Designing a minibinder against a Deinococcus TfoX domain protein

The target was a TfoX C-terminal domain-containing protein from Deinococcus.

Target sequence: MSVPDSASVALLLNLGDKSARMLSSVGIHTVGELRAVGPVEAYQRLQVMGERPSLTLLWAMVAGLRGEHWNTLGHKEKLSLQRQLTTE

Starting binder sequence: GKRRESERRRAARRIIRYLIYWLRRLRAAPNNDRAGDAARRSTERFLRRIRRKLRELGAAARRAEAQ

Co-folded model of the target and the binder:
């Protein structure tokens, strides 16, 4: 059963209250907002504000939007996501 | 001190770089659908948070100079 886009990101698989508070601080409150902004930009917003988010958080957002545990991301996809973080 | 001032300047530069990146994305025509509206609302909230942070950094710098 998927989490609706109107729901708080705290309800998304792999995320919880701590992750939700961090994402709220950078303007992301709902699953729909996270999906529209995208996990890479969400991560970058946290970096801009001086947070040091773990790469596990990035995996958690990507997989969580799919309804999957973050452990299911393959090595090639993880590398692709990391490359997106460095394309400034 | 000088170390804290250097940290504040680095934080401001990170914010300015992101604002430039975001403005370029905003000038690209976003979709006029529900997803585009959600992204725009979220980005507007983030920009307000950035403006607040820049004001705080500026106030802290003025207090340090007054010391």
């Amino acid at each position: 059963m998927s989490v609706p886009d109107s729901a708080s990101v705290a309800l998304l698989l792999n995320l919880g209250d701590k992750s939700a508070r961090m994402l709220s601080s950078v303007g992301i409150h709902t699953v729909g907002e996270l999906r529209a902004v995208g996990p890479v930009e969400a991560y970058q917003r946290l970096q801009v504000m001086g947070e040091r988010p773990s790469l596990t958080l990035l995996w958690a957002m990507v997989a969580g939007l799919r309804g999957e545990h973050w452990n299911t991301l393959g090595h090639k996809e993880k590398l692709s996501l990391q490359r997106q973080l460095t394309t400034e | 001190g000088k170390r804290r001032e250097s940290e504040r300047r680095r934080a401001a530069r990170r914010i300015i770089r992101y604002l430039i990146y975001w403005l370029r994305r905003l000038r690209a025509a976003p979709n006029n659908d529900r997803a585009g509206d959600a992204a725009r609302r979220s980005t507007e909230r983030f920009l307000r948070r950035i403006r607040r942070k820049l004001r705080e950094l500026g106030a802290a710098a003025r207090r340090a100079e007054a010391q």

Every structure and every effect on binding described here was predicted by computer, not measured.

1. The first mutant was Thr43Tyr/Arg45Ala/Phe46Met, and predicted affinity fell far below that of its parent, the starting design. All three mutations lay on the binder's second helix. There, Phe46 had rested against target Val26, Arg45 and Met49, and Thr43 had hydrogen-bonded to target Arg45. The binder's own Arg45 had formed a salt bridge with target Glu33 and also contacted target Gly27 and His29. The mutant could not be placed reliably on the target, and no single mutation could be blamed.

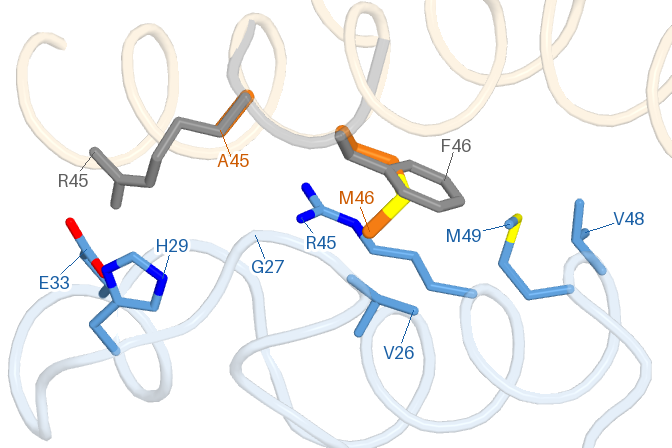
Phe46Met and Arg45Ala are overlaid on the parent's pose, with old side chains in gray, new ones in orange, and target residues including Val26, Glu33 and Met49 in blue. Here and below, any dashes link polar atoms that lie close in one sampled model; the description keeps to bonds found in a majority of the models.

2. Ala35Glu/Ser42Ile/Phe46Ile was computed to be strongly unfavorable, with no dependable binding geometry. Binder Ala35, in the loop, had only grazed target Ala36. Binder Ser42, however, had lain against target Glu33 and hydrogen-bonded to target Arg45 and the Gly27 backbone. Isoleucine is bulkier and has no hydroxyl for such bonds, a plausible cost, although the Phe46 ring was lost too.

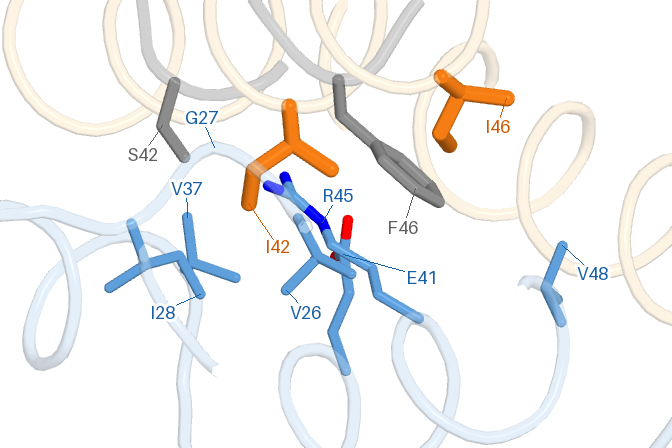
Ser42Ile and Phe46Ile are superimposed on the parent's pose beside target Val26, Gly27 and Arg45.

3. With Arg25Lys/Arg45His/Phe46Asp, the design was far less likely to bind, by the model, and no trustworthy complex emerged. Two of the mutations replaced arginines that had made salt bridges, from binder position 25 on the first helix to target Glu41 and from position 45 to target Glu33. The third put a charge where an aromatic ring had covered largely nonpolar surface.

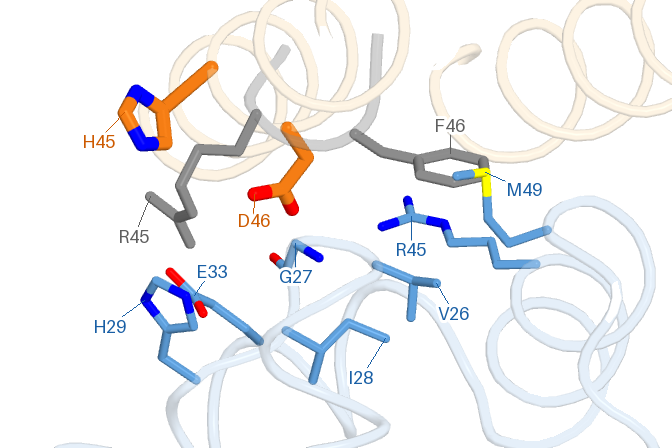
Phe46Asp and Arg45His are laid onto the parent's pose near target Val26, His29, Glu33 and Met49.

4. Next came Tyr18Asn/Gly36Ser/Arg45Glu, and predicted affinity rose. On the first helix, Tyr18 had hydrogen-bonded to target Glu41 and Arg45, whereas Asn18 merely brushed target Val48. Binder Leu19 now settled against that valine, and binder Trp22 against target Gln44 and Arg45, perhaps because the smaller residue left them room. Binder Glu45 gave up the arginine's salt bridge but hydrogen-bonded to target His29, while Ser36 in the loop hardly reached target Ala36. The three mutations were carried forward together as the new parent.

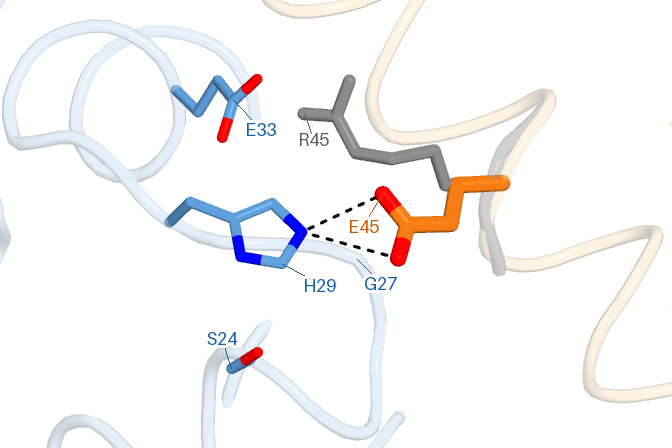
Binder Arg45Glu is shown with target Gly27, His29 and Glu33.

5. Leu19Met/Ser42Ala/Lys53Glu lowered predicted affinity sharply. Binder Met19 lost the leucine's contact with target Val48, Ala42 could not keep the serine's hydrogen bonds to target Gly27 and Arg45, and Glu53 scarcely met target Met49, where the lysine had rested. The binder shifted, bringing its Ile15 onto target Val48 and moving its Trp22 from target Glu41, Gln44 and Arg45 to Val37. Some or all of the replaced residues probably helped set the helices in position.

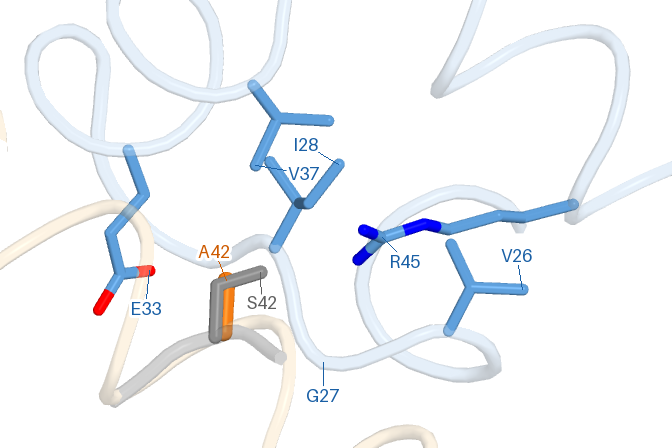
Ser42Ala appears among target Gly27, Glu33 and Arg45.

6. The single mutation Phe46Asp was computed to be highly unfavorable, leaving no credible placement on the target. Here the loss belonged to one position. The binder's ring had lain against target Val26, Met49 and Arg45, whose side chain has a hydrocarbon stem. Aspartate might seem a natural partner for that arginine, but it is short and costly to remove from water, and this patch apparently needed nonpolar bulk.

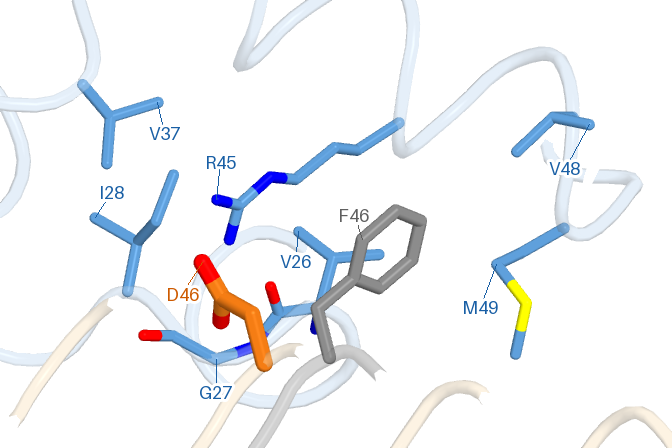
Phe46Asp is overlaid on the parent's pose against target Val26, Arg45 and Met49.

7. Lys2Pro/Arg10Ala/Glu44Arg/Arg49Leu made binding more likely, by the model, and became the parent. Of these binder positions, only 49 touched the target steadily. Its arginine had lain against target Ser25 and hydrogen-bonded to that residue's backbone, whereas the leucine leaned on target Val26. Extending the hydrophobic contact beside binder Phe46 may have helped, but the other mutations could have contributed. The gain came despite the loss of binder Thr43's hydrogen bond to target Arg45.

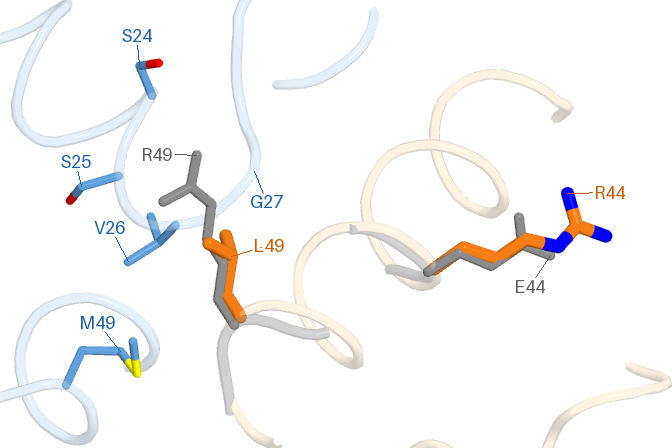
Arg49Leu and Glu44Arg are drawn with target Ser25, Val26 and Met49.

8. With Thr43His, predicted affinity fell. Binder Thr43 was by now only in faint contact with target Arg45, and the histidine actually added a hydrogen bond, to target Glu41. The contacts therefore did not explain the decline, though a larger ring may have been awkward to accommodate so near binder Ser42 and Phe46.

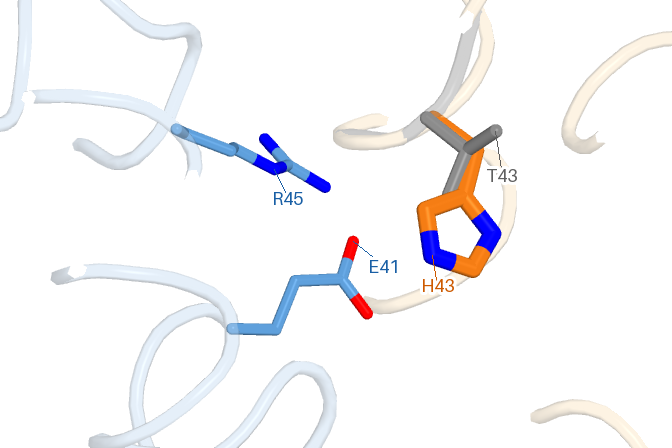
Thr43His is shown beside target Glu41 and Arg45.

9. Leu26Ala/Ala38Ile/Glu45Ile was much less likely to bind, by the model, and its position on the target was uncertain. In the parent, Leu26 had skimmed target Glu41, Ala38 had sat against target Glu33, and Glu45 had hydrogen-bonded to target His29. Branched, nonpolar isoleucines may have fitted poorly against this polar stretch, but the three effects could not be separated.

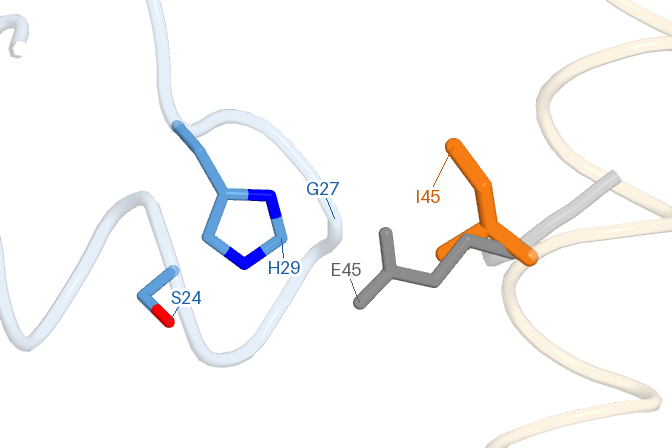
Binder Glu45Ile is pictured with target Ser24, Gly27 and His29.

10. For Leu19Val/Arg25Lys/Glu45Thr, the fall in predicted affinity was large. The binder's shorter Val19 hardly reached target Val48, and Thr45 stayed against target Gly27 but lost target His29 altogether. Binder Lys25 gained a hydrogen bond to the backbone of target Glu88, which evidently did not compensate. As in mutant 5, a weaker contact at position 19 accompanied a heavy loss, again alongside other mutations.

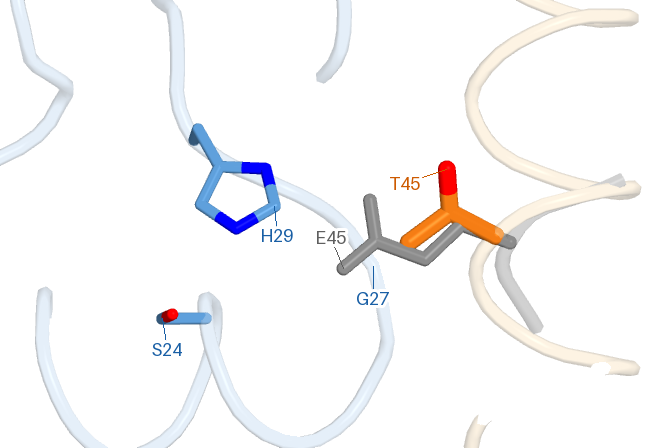
Target Ser24, Gly27 and His29 are drawn around binder Glu45Thr.

11. Arg34Gly left predicted affinity about where it was, and the parent was retained. Neither residue at this position in the binder's loop made a lasting contact with the target, consistent with the indifference to losing a long, charged side chain.

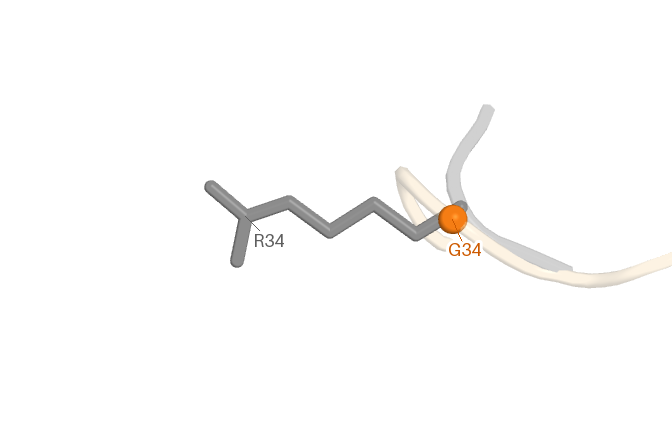
Arg34Gly is shown with no target residue near enough to draw.

12. Arg8Gln/Tyr21Arg/Ala61Leu was computed to be favorable, and all three mutations were kept. Binder Tyr21, on the first helix, had just grazed target Glu88, while Arg21 had no steady partner on the target. Positions 8 and 61 had none before or after, so the contacts offered no explanation for the gain.

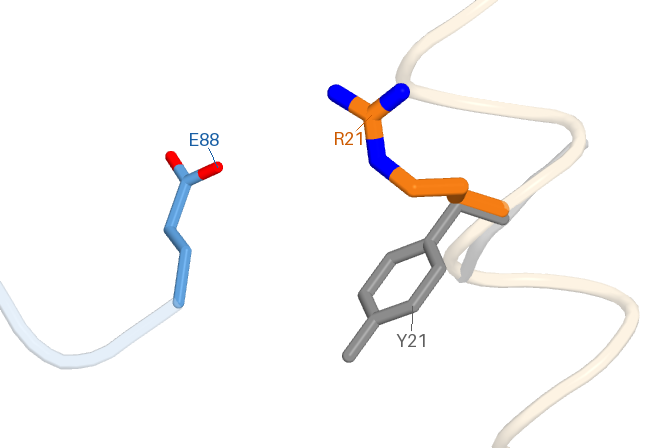
Tyr21Arg is drawn with target Glu88.

13. Ile20Gln/Glu45Ala/Leu49Ala was about as likely to bind as the parent, by the model, and was not adopted. Binder position 20 stayed out of contact. Ala45 lost the hydrogen bond to target His29, Ala49 no longer reached target Val26, and binder Ala39 came away from target Ala36. Unless Gln20 somehow compensated, the contacts of Glu45 and Leu49 were dispensable. Losing the His29 bond was thus unlikely to be the whole story in mutants 9 and 10.

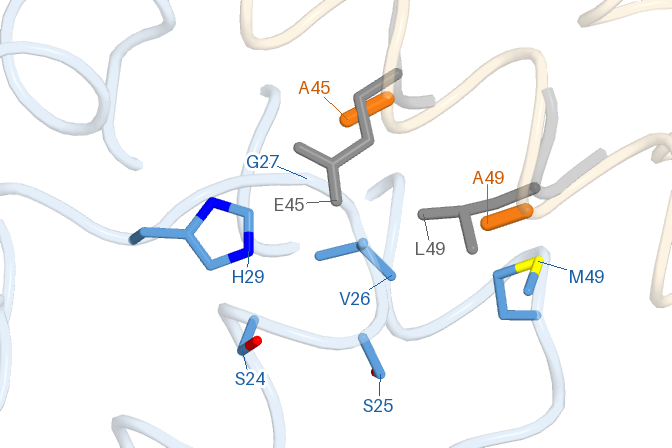
Leu49Ala and Glu45Ala appear beside target Ser25, Val26, Gly27 and His29.

14. Ile15Gln raised predicted affinity and was carried forward. On the binder's first helix, the isoleucine had made only glancing contact with target Val48. The glutamine hydrogen-bonded to the backbone of target Val48 and Met49, although binder Ala39 lost its contact with target Ala36. Val48 and Met49 end a target helix, where backbone carbonyls often lack partners, so a long side chain tipped with an amide probably suited the spot.

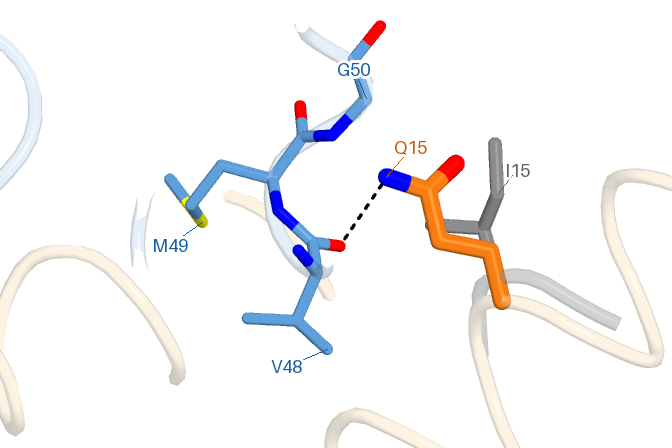
Ile15Gln is shown with target Val48, Met49 and Gly50.

15. Arg25Lys, on its own, was computed to be roughly neutral. The starting design's salt bridge to target Glu41 had already gone, and neither binder residue held a steady contact. This suggested that the accompanying mutations drove the losses in mutants 3 and 10, though those had different parents.

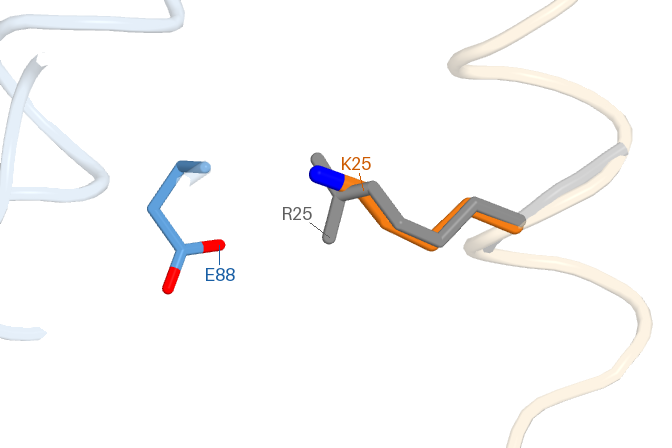
Arg25Lys is pictured with target Glu88.

16. After Arg48Ala, predicted affinity was essentially unchanged, and the parent stood. Although this position lay between interface residues along the binder's second helix, neither side chain engaged the target, presumably because the turn of the helix pointed it elsewhere.

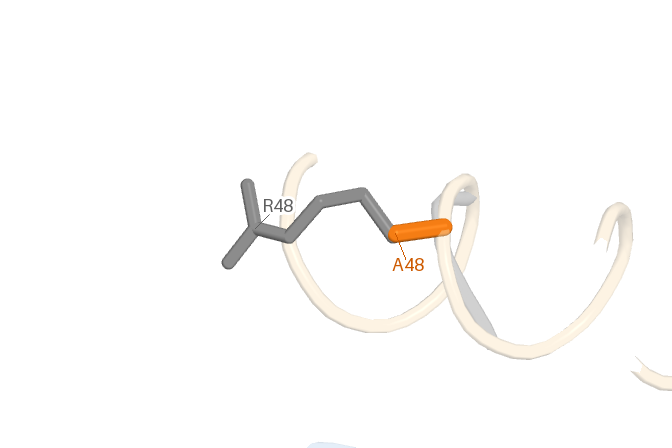
Arg48Ala appears without target residues, none being close enough to include.

17. Ser42Ile/Glu45Phe/Leu49Phe made binding far less likely, by the model, and yielded no reliable complex. Bulky hydrophobic residues replaced the binder's hydrogen-bonding Ser42 and Glu45, along with the leucine that had met target Val26. Since alanines had been tolerated at 45 and 49, crowding or the loss of the serine's bonds to target Gly27 and Arg45 seemed the likeliest cause.

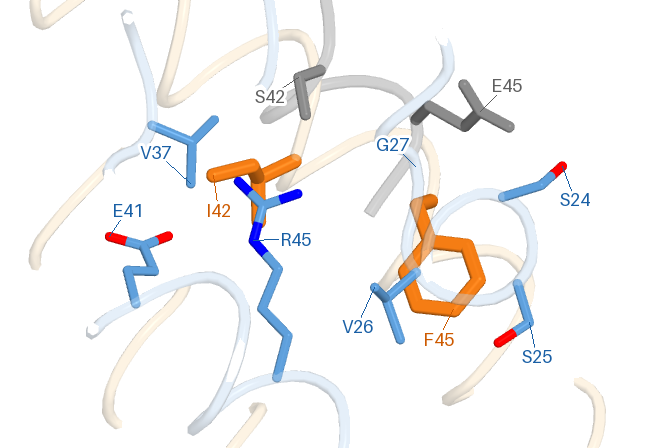
Ser42Ile and Glu45Phe are superimposed on the parent's pose near target Val26, Gly27 and Arg45.

The best design overall was mutant 14, whose predicted affinity was far above that of the start and whose interface was modelled with confidence. It combined Tyr18Asn/Gly36Ser/Arg45Glu, Lys2Pro/Arg10Ala/Glu44Arg/Arg49Leu, Arg8Gln/Tyr21Arg/Ala61Leu and Ile15Gln.

Final binder sequence: GPRRESEQRAAARRQIRNLIRWLRRLRAAPNNDRASDAARRSTREFLRLIRRKLRELGAALRRAEAQ

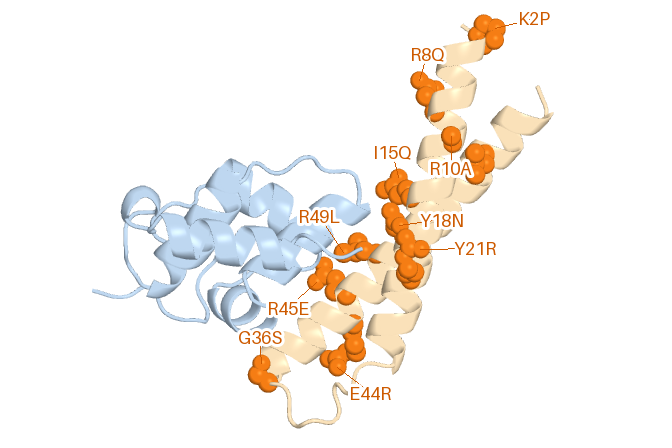
The whole final complex is shown with the target in pale blue, the binder in pale orange, and side chains that differ from the start as orange spheres.

So what did this target want from a binder? On the second helix, the predictions favored a large hydrophobic residue, Phe46, against target Val26, Arg45 and Met49. One turn away they favored a small hydrogen-bonding residue, Ser42, reaching target Gly27 and Arg45, although it was never mutated alone. Around that pair, binder Ala38 lay against target Glu33, Arg41 formed a salt bridge with the same glutamate, and Lys53 rested on target Met49. Binder Glu45 and Leu49 suited target His29 and Val26, but alanines did about as well in one combined mutant.

On the first helix, the predictions favored Gln15, with its hydrogen bonds to the backbone at the end of a target helix, the only gain traced to one mutation. Nearby, the preferred designs had a small Asn18, with Leu19 on target Val48 and Trp22 spread over target Glu41, Gln44, Arg45 and Val48.

The clearest things to avoid in the binder, by the model, were aspartate at 46 and, less severely, histidine at 43. Replacing Ser42 or Leu19, or putting a branched or aromatic residue at 45, was also computed to be unfavorable, though only ever in combination with other mutations.